Biochemist: The target is a TlpA family protein disulfide reductase from Sphingobacteriaceae: MRGQVVLIDFWGSWCGPCKVSMPHLKGLYSKYKENGFEIVGIAQEHGKTLEVSKNSWNNAIGELGLEWINVLNNDGKEQFDIVKAYHVRGFPTKILLDEEGKVLLRVTASATNDIDRALQDIYGF

The starting design is a 67-residue minibinder: QKLSFRERLEKMSFEEAKKYMKERLEKGQFPYFDIVRAVMYEVSEDKEKAKEIFKELDKIYEEIQKQ

Where do they meet?

Structural biologist: The binder's third helix lies across target strands bearing Val6, Ile8, Val40 and Val71, beside the target's Phe80, Ile82 and Tyr86. Its first and fourth helices reach the polar margins. All structures and binding outcomes here are model predictions, not measurements. Each design is compared with the template, the best design so far.

Biochemist: What does F5I+V39W+K47E do to the starting design?

Structural biologist: Binder Phe5 rests on target Gln4, Glu38 and Val40, binder Val39 on target Val40 and Ile69, and binder Lys47 grazes target Asp75. The design underperforms badly in silico, with no reliable docked structure. Tryptophan may be too large for the valine's space, though no replacement is tested alone.

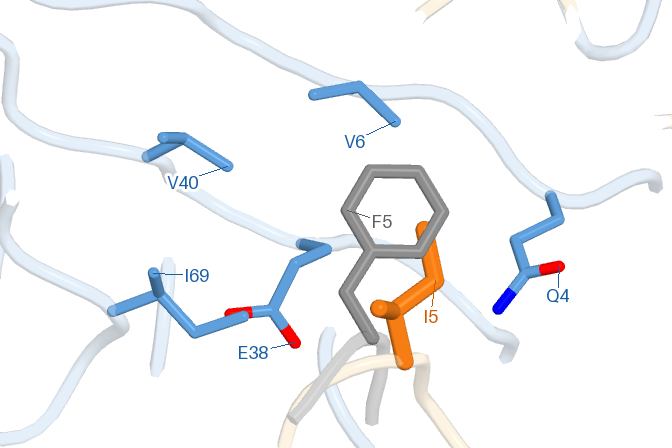
F5I near target Gln4, Glu38 and Val40, with the old side chain gray, the new one orange and target residues blue. Throughout, dashed lines are the polar contacts of just the one model drawn; only those that persist from model to model count as bonds in the text.

Biochemist: And D34P+I35L, in the third helix?

Structural biologist: Binder Asp34 lies against target Phe80 and Tyr86, and binder Ile35 against target Ile8, Val40 and Ile42. The pair is predicted to be beneficial and enters the template. Pro34 adds target Ala85, while Leu35 trades target Ile42 for Val6 and hydrogen-bonds through its backbone to Tyr86. Removing a charge from a nonpolar patch may help, as may leucine's shape.

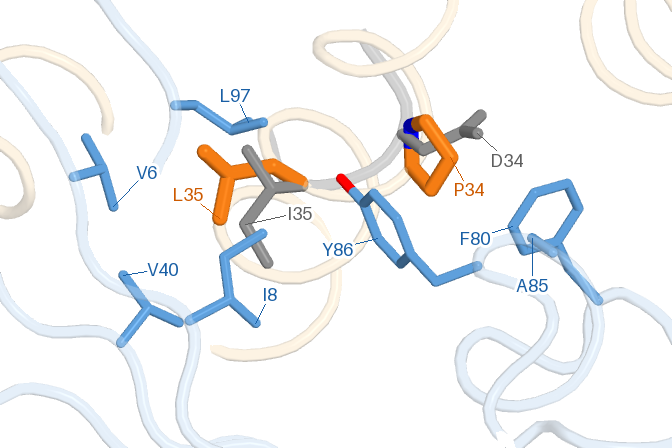
I35L and D34P with target Val6, Ile8, Val40, Phe80, Ala85 and Tyr86.

Biochemist: How does Q29Y+K51E fare?

Structural biologist: Binder Gln29, in a loop, hydrogen-bonds to the backbone of target Glu100, and binder Lys51, in the fourth helix, forms a salt bridge with target Glu78. The change is computed to be strongly unfavorable. Tyr29 meets target Lys102 instead, and Glu51 keeps only contact with target Gln79. The lost hydrogen bond could matter, as could placing an acid near another acid.

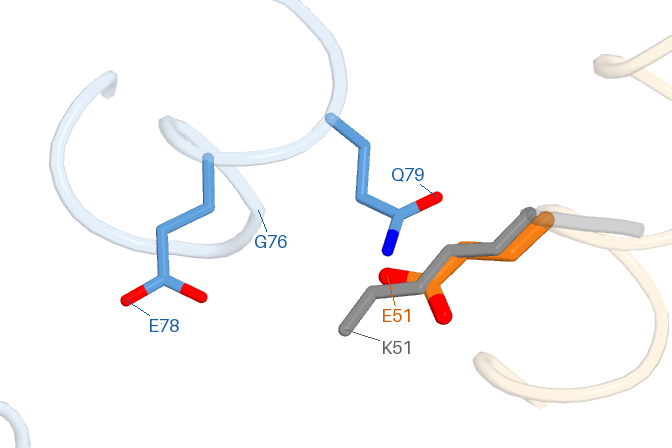
K51E beside target Glu78 and Gln79.

Biochemist: What about P31S+R37M?

Structural biologist: Binder Pro31 nestles against target Leu97, Gly101 and Val103, and binder Arg37 lies on target Phe80. This design underperforms by a wide margin in silico. Ser31 hydrogen-bonds to the Gly101 backbone but leaves Leu97 and Val103, perhaps being too short to cover them. Met37 still meets Phe80, but lacks the positive charge that can pair with an aromatic face.

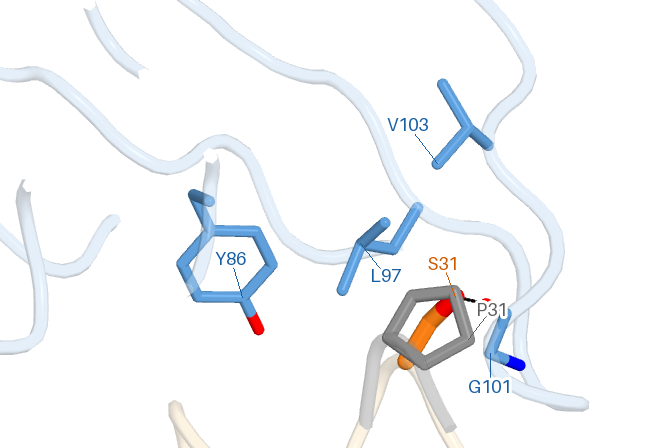
P31S among target Tyr86, Leu97, Gly101 and Val103.

Biochemist: What happens with L35V+D58N?

Structural biologist: Binder Leu35 sits on target Val6, Ile8 and Val40, while binder Asp58 hydrogen-bonds to target Gln79 and touches Phe80. The predicted effect is severely deleterious, and no dependable complex emerges. Valine is shorter than leucine or isoleucine and may leave a gap, though losing the aspartate's charge could contribute.

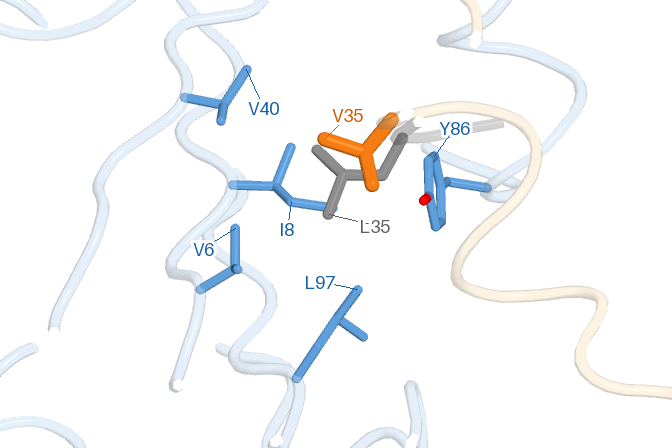
L35V facing target Val6, Ile8 and Val40.

Biochemist: And R37L+E62R?

Structural biologist: Binder Arg37 covers target Phe80, whereas binder Glu62 only brushes target Gln79. The result is computed to be highly unfavorable, with no trustworthy binding pose. As with methionine, a hydrophobic side chain may be a poor substitute for arginine, but the charge reversal at binder position 62 clouds that inference.

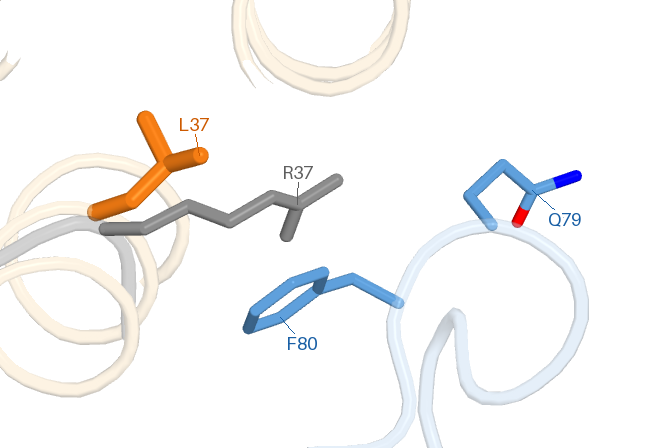
R37L near target Gln79 and Phe80.

Biochemist: What of R37A+F54L?

Structural biologist: This takes binder Arg37 off target Phe80 and changes binder Phe54, which hardly reaches target Gln79. It underperforms severely in silico, again without a credible complex. Alanine offers neither reach nor charge, and shrinking Phe54 might also disturb the binder's own packing.

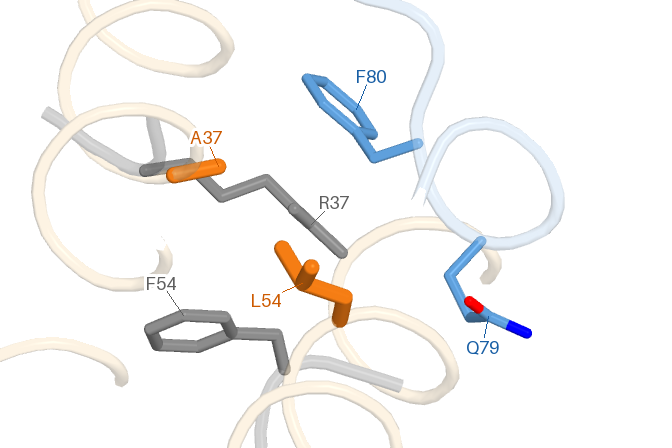
R37A and F54L near target Gln79 and Phe80.

Biochemist: How about P34F+Y41R+E62Y?

Structural biologist: Binder Pro34 contacts target Phe80, Ala85 and Tyr86, binder Tyr41 lies along target Asp75 and Gly76, hydrogen-bonding to the aspartate, and binder Glu62 skims target Gln79. Together the replacements are predicted to be deleterious. Phe34 keeps the same partners, Arg41 forms a salt bridge with Asp75 but leaves Gly76, and Tyr62 reaches Phe80. Binder Lys51 loses its salt bridge, so the larger side chains may shift the fit.

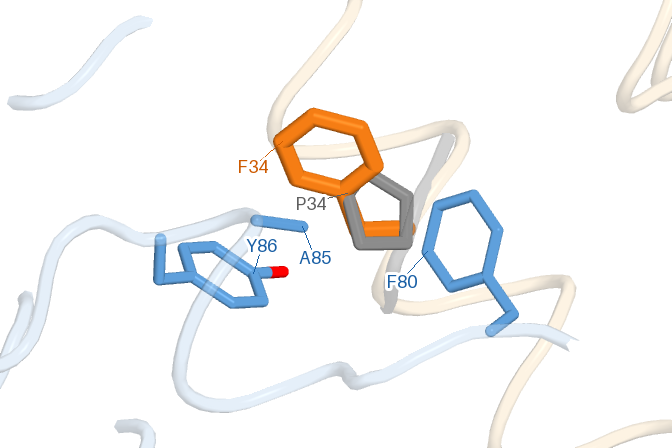
P34F against target Phe80, Ala85 and Tyr86.

Biochemist: What comes of P31E+P34I?

Structural biologist: Binder Pro31 touches target Leu97, Gly101 and Val103, and binder Pro34 touches target Phe80, Ala85 and Tyr86. The design outperforms the template in silico and replaces it. Glu31 lies against target Tyr86, Leu97 and Val103, presumably using its methylene groups, and Ile34 keeps the proline's partners. Isoleucine may fill that patch better, and removing prolines may ease the helix.

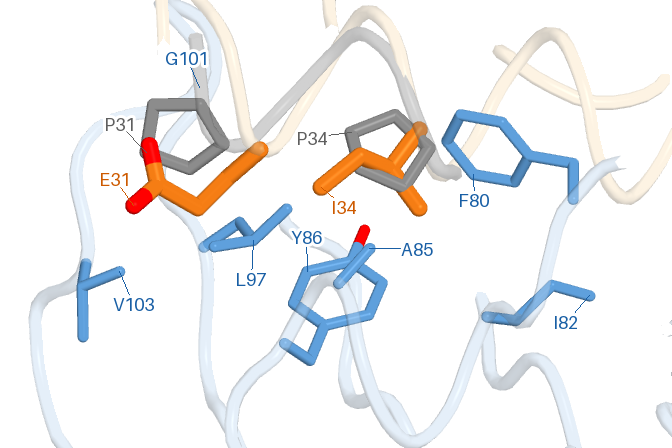
P31E and P34I with target Phe80, Ala85, Tyr86, Leu97 and Val103.

Biochemist: And I34P+E42S?

Structural biologist: Binder Ile34 occupies the patch at target Phe80, Ala85 and Tyr86. Binder Glu42 touches target Trp57 and Val71 and hydrogen-bonds to the Leu72 backbone. The combination is computed to be very unfavorable. Pro34 retains those neighbors, but Ser42 keeps only Val71. Serine probably lacks the reach, although restoring proline may also carry a cost.

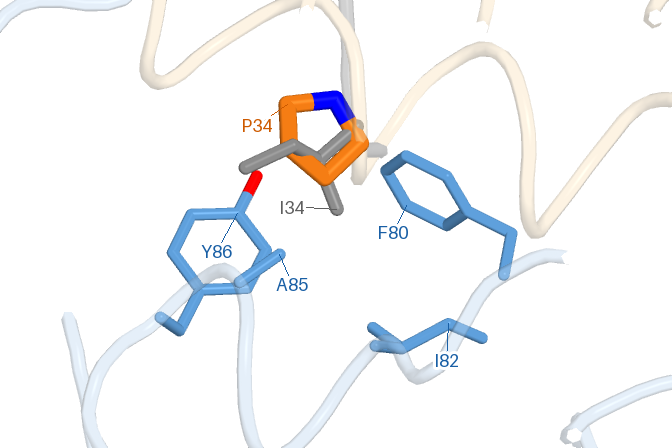
I34P beside target Phe80, Ile82, Ala85 and Tyr86.

Biochemist: What does R8T+A38R+E62S give?

Structural biologist: Binder Ala38 sits against target Ile82, while binder Arg8 and Glu62 just graze target Gln4 and Phe80, respectively. The prediction is strongly deleterious. Thr8 meets target Met1, Ser62 has no lasting contact, and Arg38 adds target Val71 and hydrogen bonds to the Leu72 and Asp75 backbones. However, binder Tyr41 loses Asp75 and binder Leu35 loses its bond to Tyr86, suggesting that arginine crowds out existing interactions.

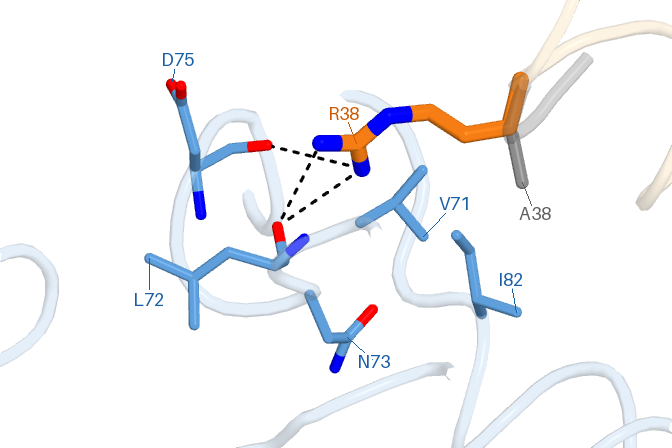
A38R among target Val71, Leu72, Asp75 and Ile82.

Biochemist: And L3H+Y41N?

Structural biologist: Binder Leu3, in the opening loop, scarcely meets target Gln4, and binder Tyr41 contacts target Asp75 and Gly76. This one underperforms in silico. His3 remains marginal, while Asn41 loses the hydrogen bond and only brushes Asp75. Since arginine also leaves Gly76, tyrosine's broad ring and hydroxyl may suit this loop particularly well.

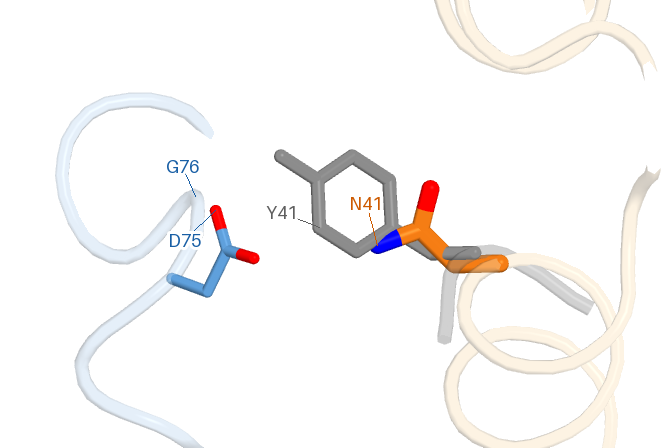
Y41N next to target Asp75 and Gly76.

Biochemist: How does F5M+K47Q compare?

Structural biologist: Binder Phe5 now touches target Val6 and Glu38, and binder Lys47 has only glancing contact with target Asp75. The pair is predicted to be neutral, so the template stays. Met5 keeps Glu38 and hydrogen-bonds through its backbone to it and target Gln4, while Gln47 remains peripheral. Neither the ring nor the charge seems essential at these edges.

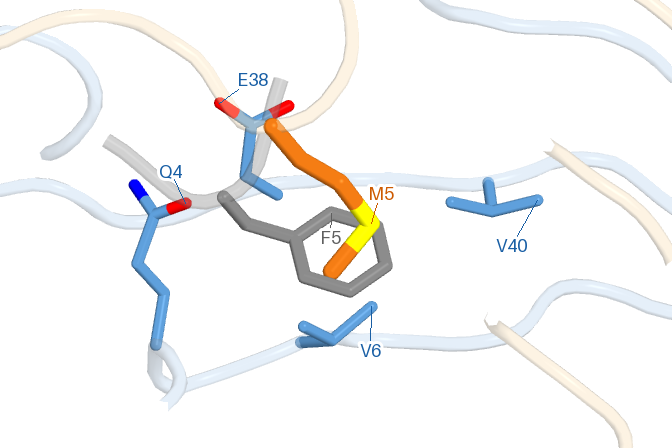
F5M near target Gln4, Val6 and Glu38.

Biochemist: What about Q29Y+I34Y?

Structural biologist: Binder Gln29 bonds to the backbone of target Glu100, and binder Ile34 rests on target Phe80, Ala85 and Tyr86. The design falls far short in silico. Tyr29 again loses the hydrogen bond. Tyr34 keeps the same partners, but binder Asp58 and Tyr61 lose contact with target Phe80 and Ala85, respectively. An aromatic ring may be too bulky here, consistent with the phenylalanine design.

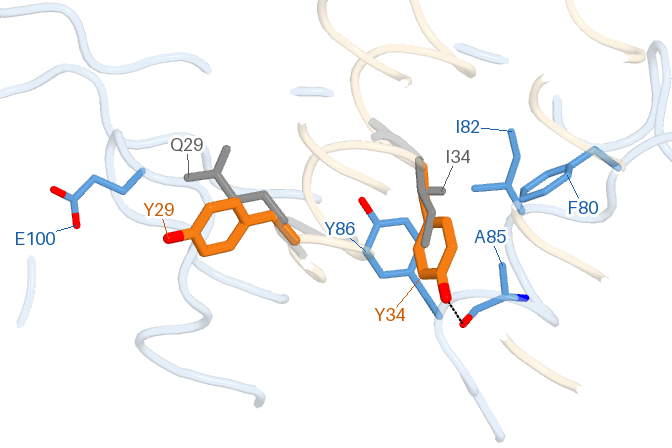
I34Y and Q29Y with target Phe80, Ala85, Tyr86 and Glu100.

Biochemist: And V39N+E42L+K47L?

Structural biologist: Binder Val39 contacts target Val40 and Ile69, binder Glu42 contacts target Trp57, Val71 and Leu72, and binder Lys47 skims target Asp75. The set is computed to be severely unfavorable, with no convincing docked arrangement. Asparagine would put a polar group on a hydrophobic surface, and leucine cannot reproduce glutamate's side-chain hydrogen bond. Either could be responsible.

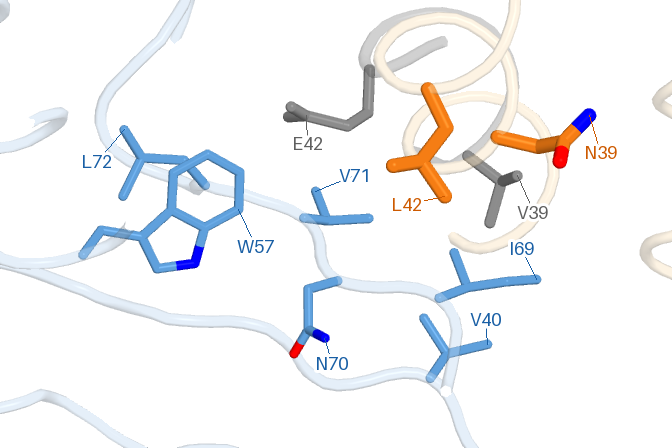
E42L and V39N, laid onto the template's pose, near target Val40, Trp57, Ile69, Val71 and Leu72.

Biochemist: What happens with F14L+R24L+Y32L?

Structural biologist: Binder Phe14 and Arg24, in the second helix, have no persistent target contact, while binder Tyr32 touches target Glu100 and Gly101. These replacements are predicted to be beneficial and join the template. Leu14 and Leu24 also lack steady contact, Leu32 keeps only Gly101, and binder Lys47 settles against target Asp75. The contacts don't explain the gain, which might come from the binder's own fold.

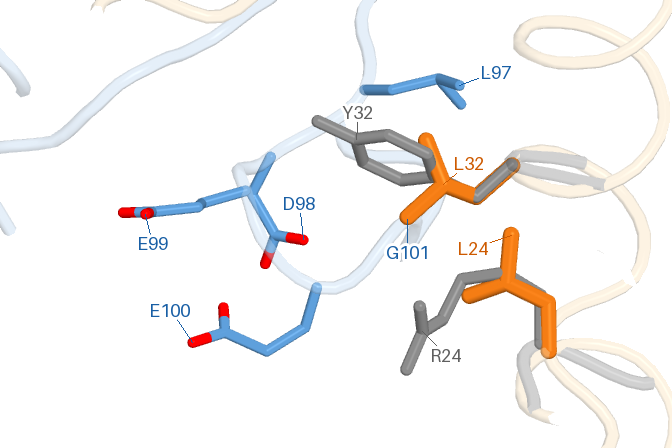
Y32L and R24L near target Glu99, Glu100 and Gly101.

Biochemist: How about E31K+K51Q?

Structural biologist: Binder Glu31 lies against target Tyr86, Leu97 and Val103, and binder Lys51 contacts target Gln79 and pairs with Glu78. The computed effect is neutral, and the template is retained. Lys31 keeps the same contacts, suggesting that hydrocarbon surface matters more than charge. Gln51 keeps Gln79 without the salt bridge, so that bridge appears dispensable, and the earlier glutamate's problem, if any, may be repulsion.

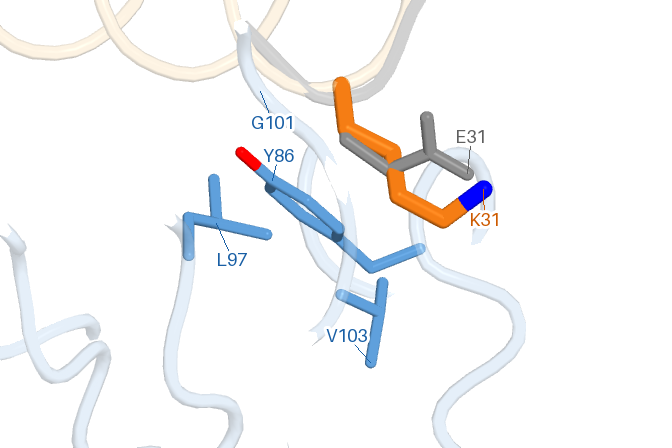
E31K against target Tyr86, Leu97 and Val103.

Biochemist: And L3V+R6K+R37K?

Structural biologist: Binder Leu3 now hydrogen-bonds through its backbone to target Gln4. Binder Arg6, in the first helix, touches target Glu38 and Ile69 and bonds to the Glu67 backbone, and binder Arg37 lies on target Phe80. The design underperforms in silico. Val3 keeps its bond, Lys6 retains only Ile69, and Lys37 still meets Phe80, though binder Phe33 leaves it. Arginine's flat guanidinium group may offer more than charge at either position.

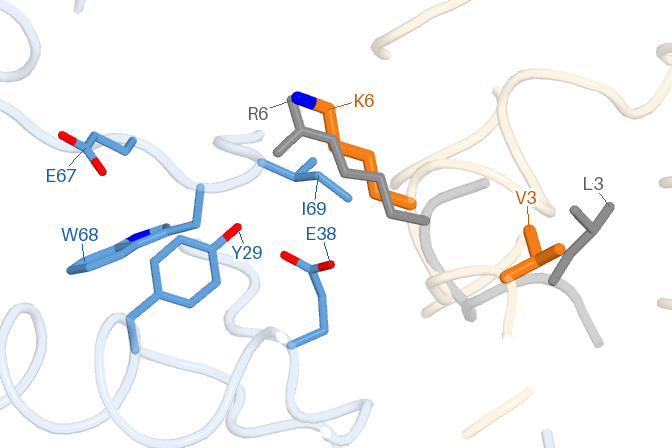
R6K and L3V with target Glu38, Glu67 and Ile69.

Biochemist: Which design is best overall?

Structural biologist: The one carrying F14L+R24L+P31E+Y32L+D34I+I35L. It far outperforms the starting design in silico, with a confidently predicted interface. Its sequence is: QKLSFRERLEKMSLEEAKKYMKELLEKGQFELFILVRAVMYEVSEDKEKAKEIFKELDKIYEEIQKQ

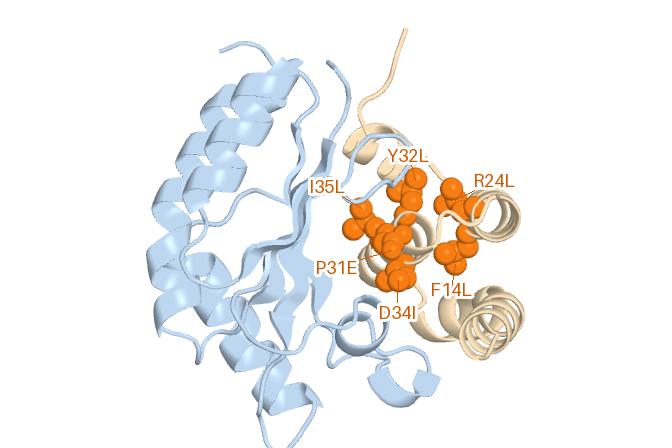
The final complex, with the target pale blue, the binder pale orange and side chains that differ from the start as orange spheres.

Biochemist: So what does this target want from a binder?

Structural biologist: The predictions favor a helix with closely fitting aliphatic side chains: Leu35 on target Val6, Ile8 and Val40, Ile34 on target Phe80, Ala85 and Tyr86, and Val39 on target Val40 and Ile69. Binder position 38 is best kept small, and position 31 needs enough hydrocarbon to cover target Leu97 and Val103, with either charge tolerated.

Around that core, they favor binder Arg37 on target Phe80, and hydrogen bonds from binder Arg6, Gln29, Tyr41 and Glu42 to target Glu67, Glu100, Asp75 and Leu72, respectively. They disfavor aromatics at binder positions 29 and 34, shortening 35, 41 or 42, bulk at 38, a large or polar residue at 39, and an acid at 51. Because the replacements come in groups, each single-position preference remains an inference.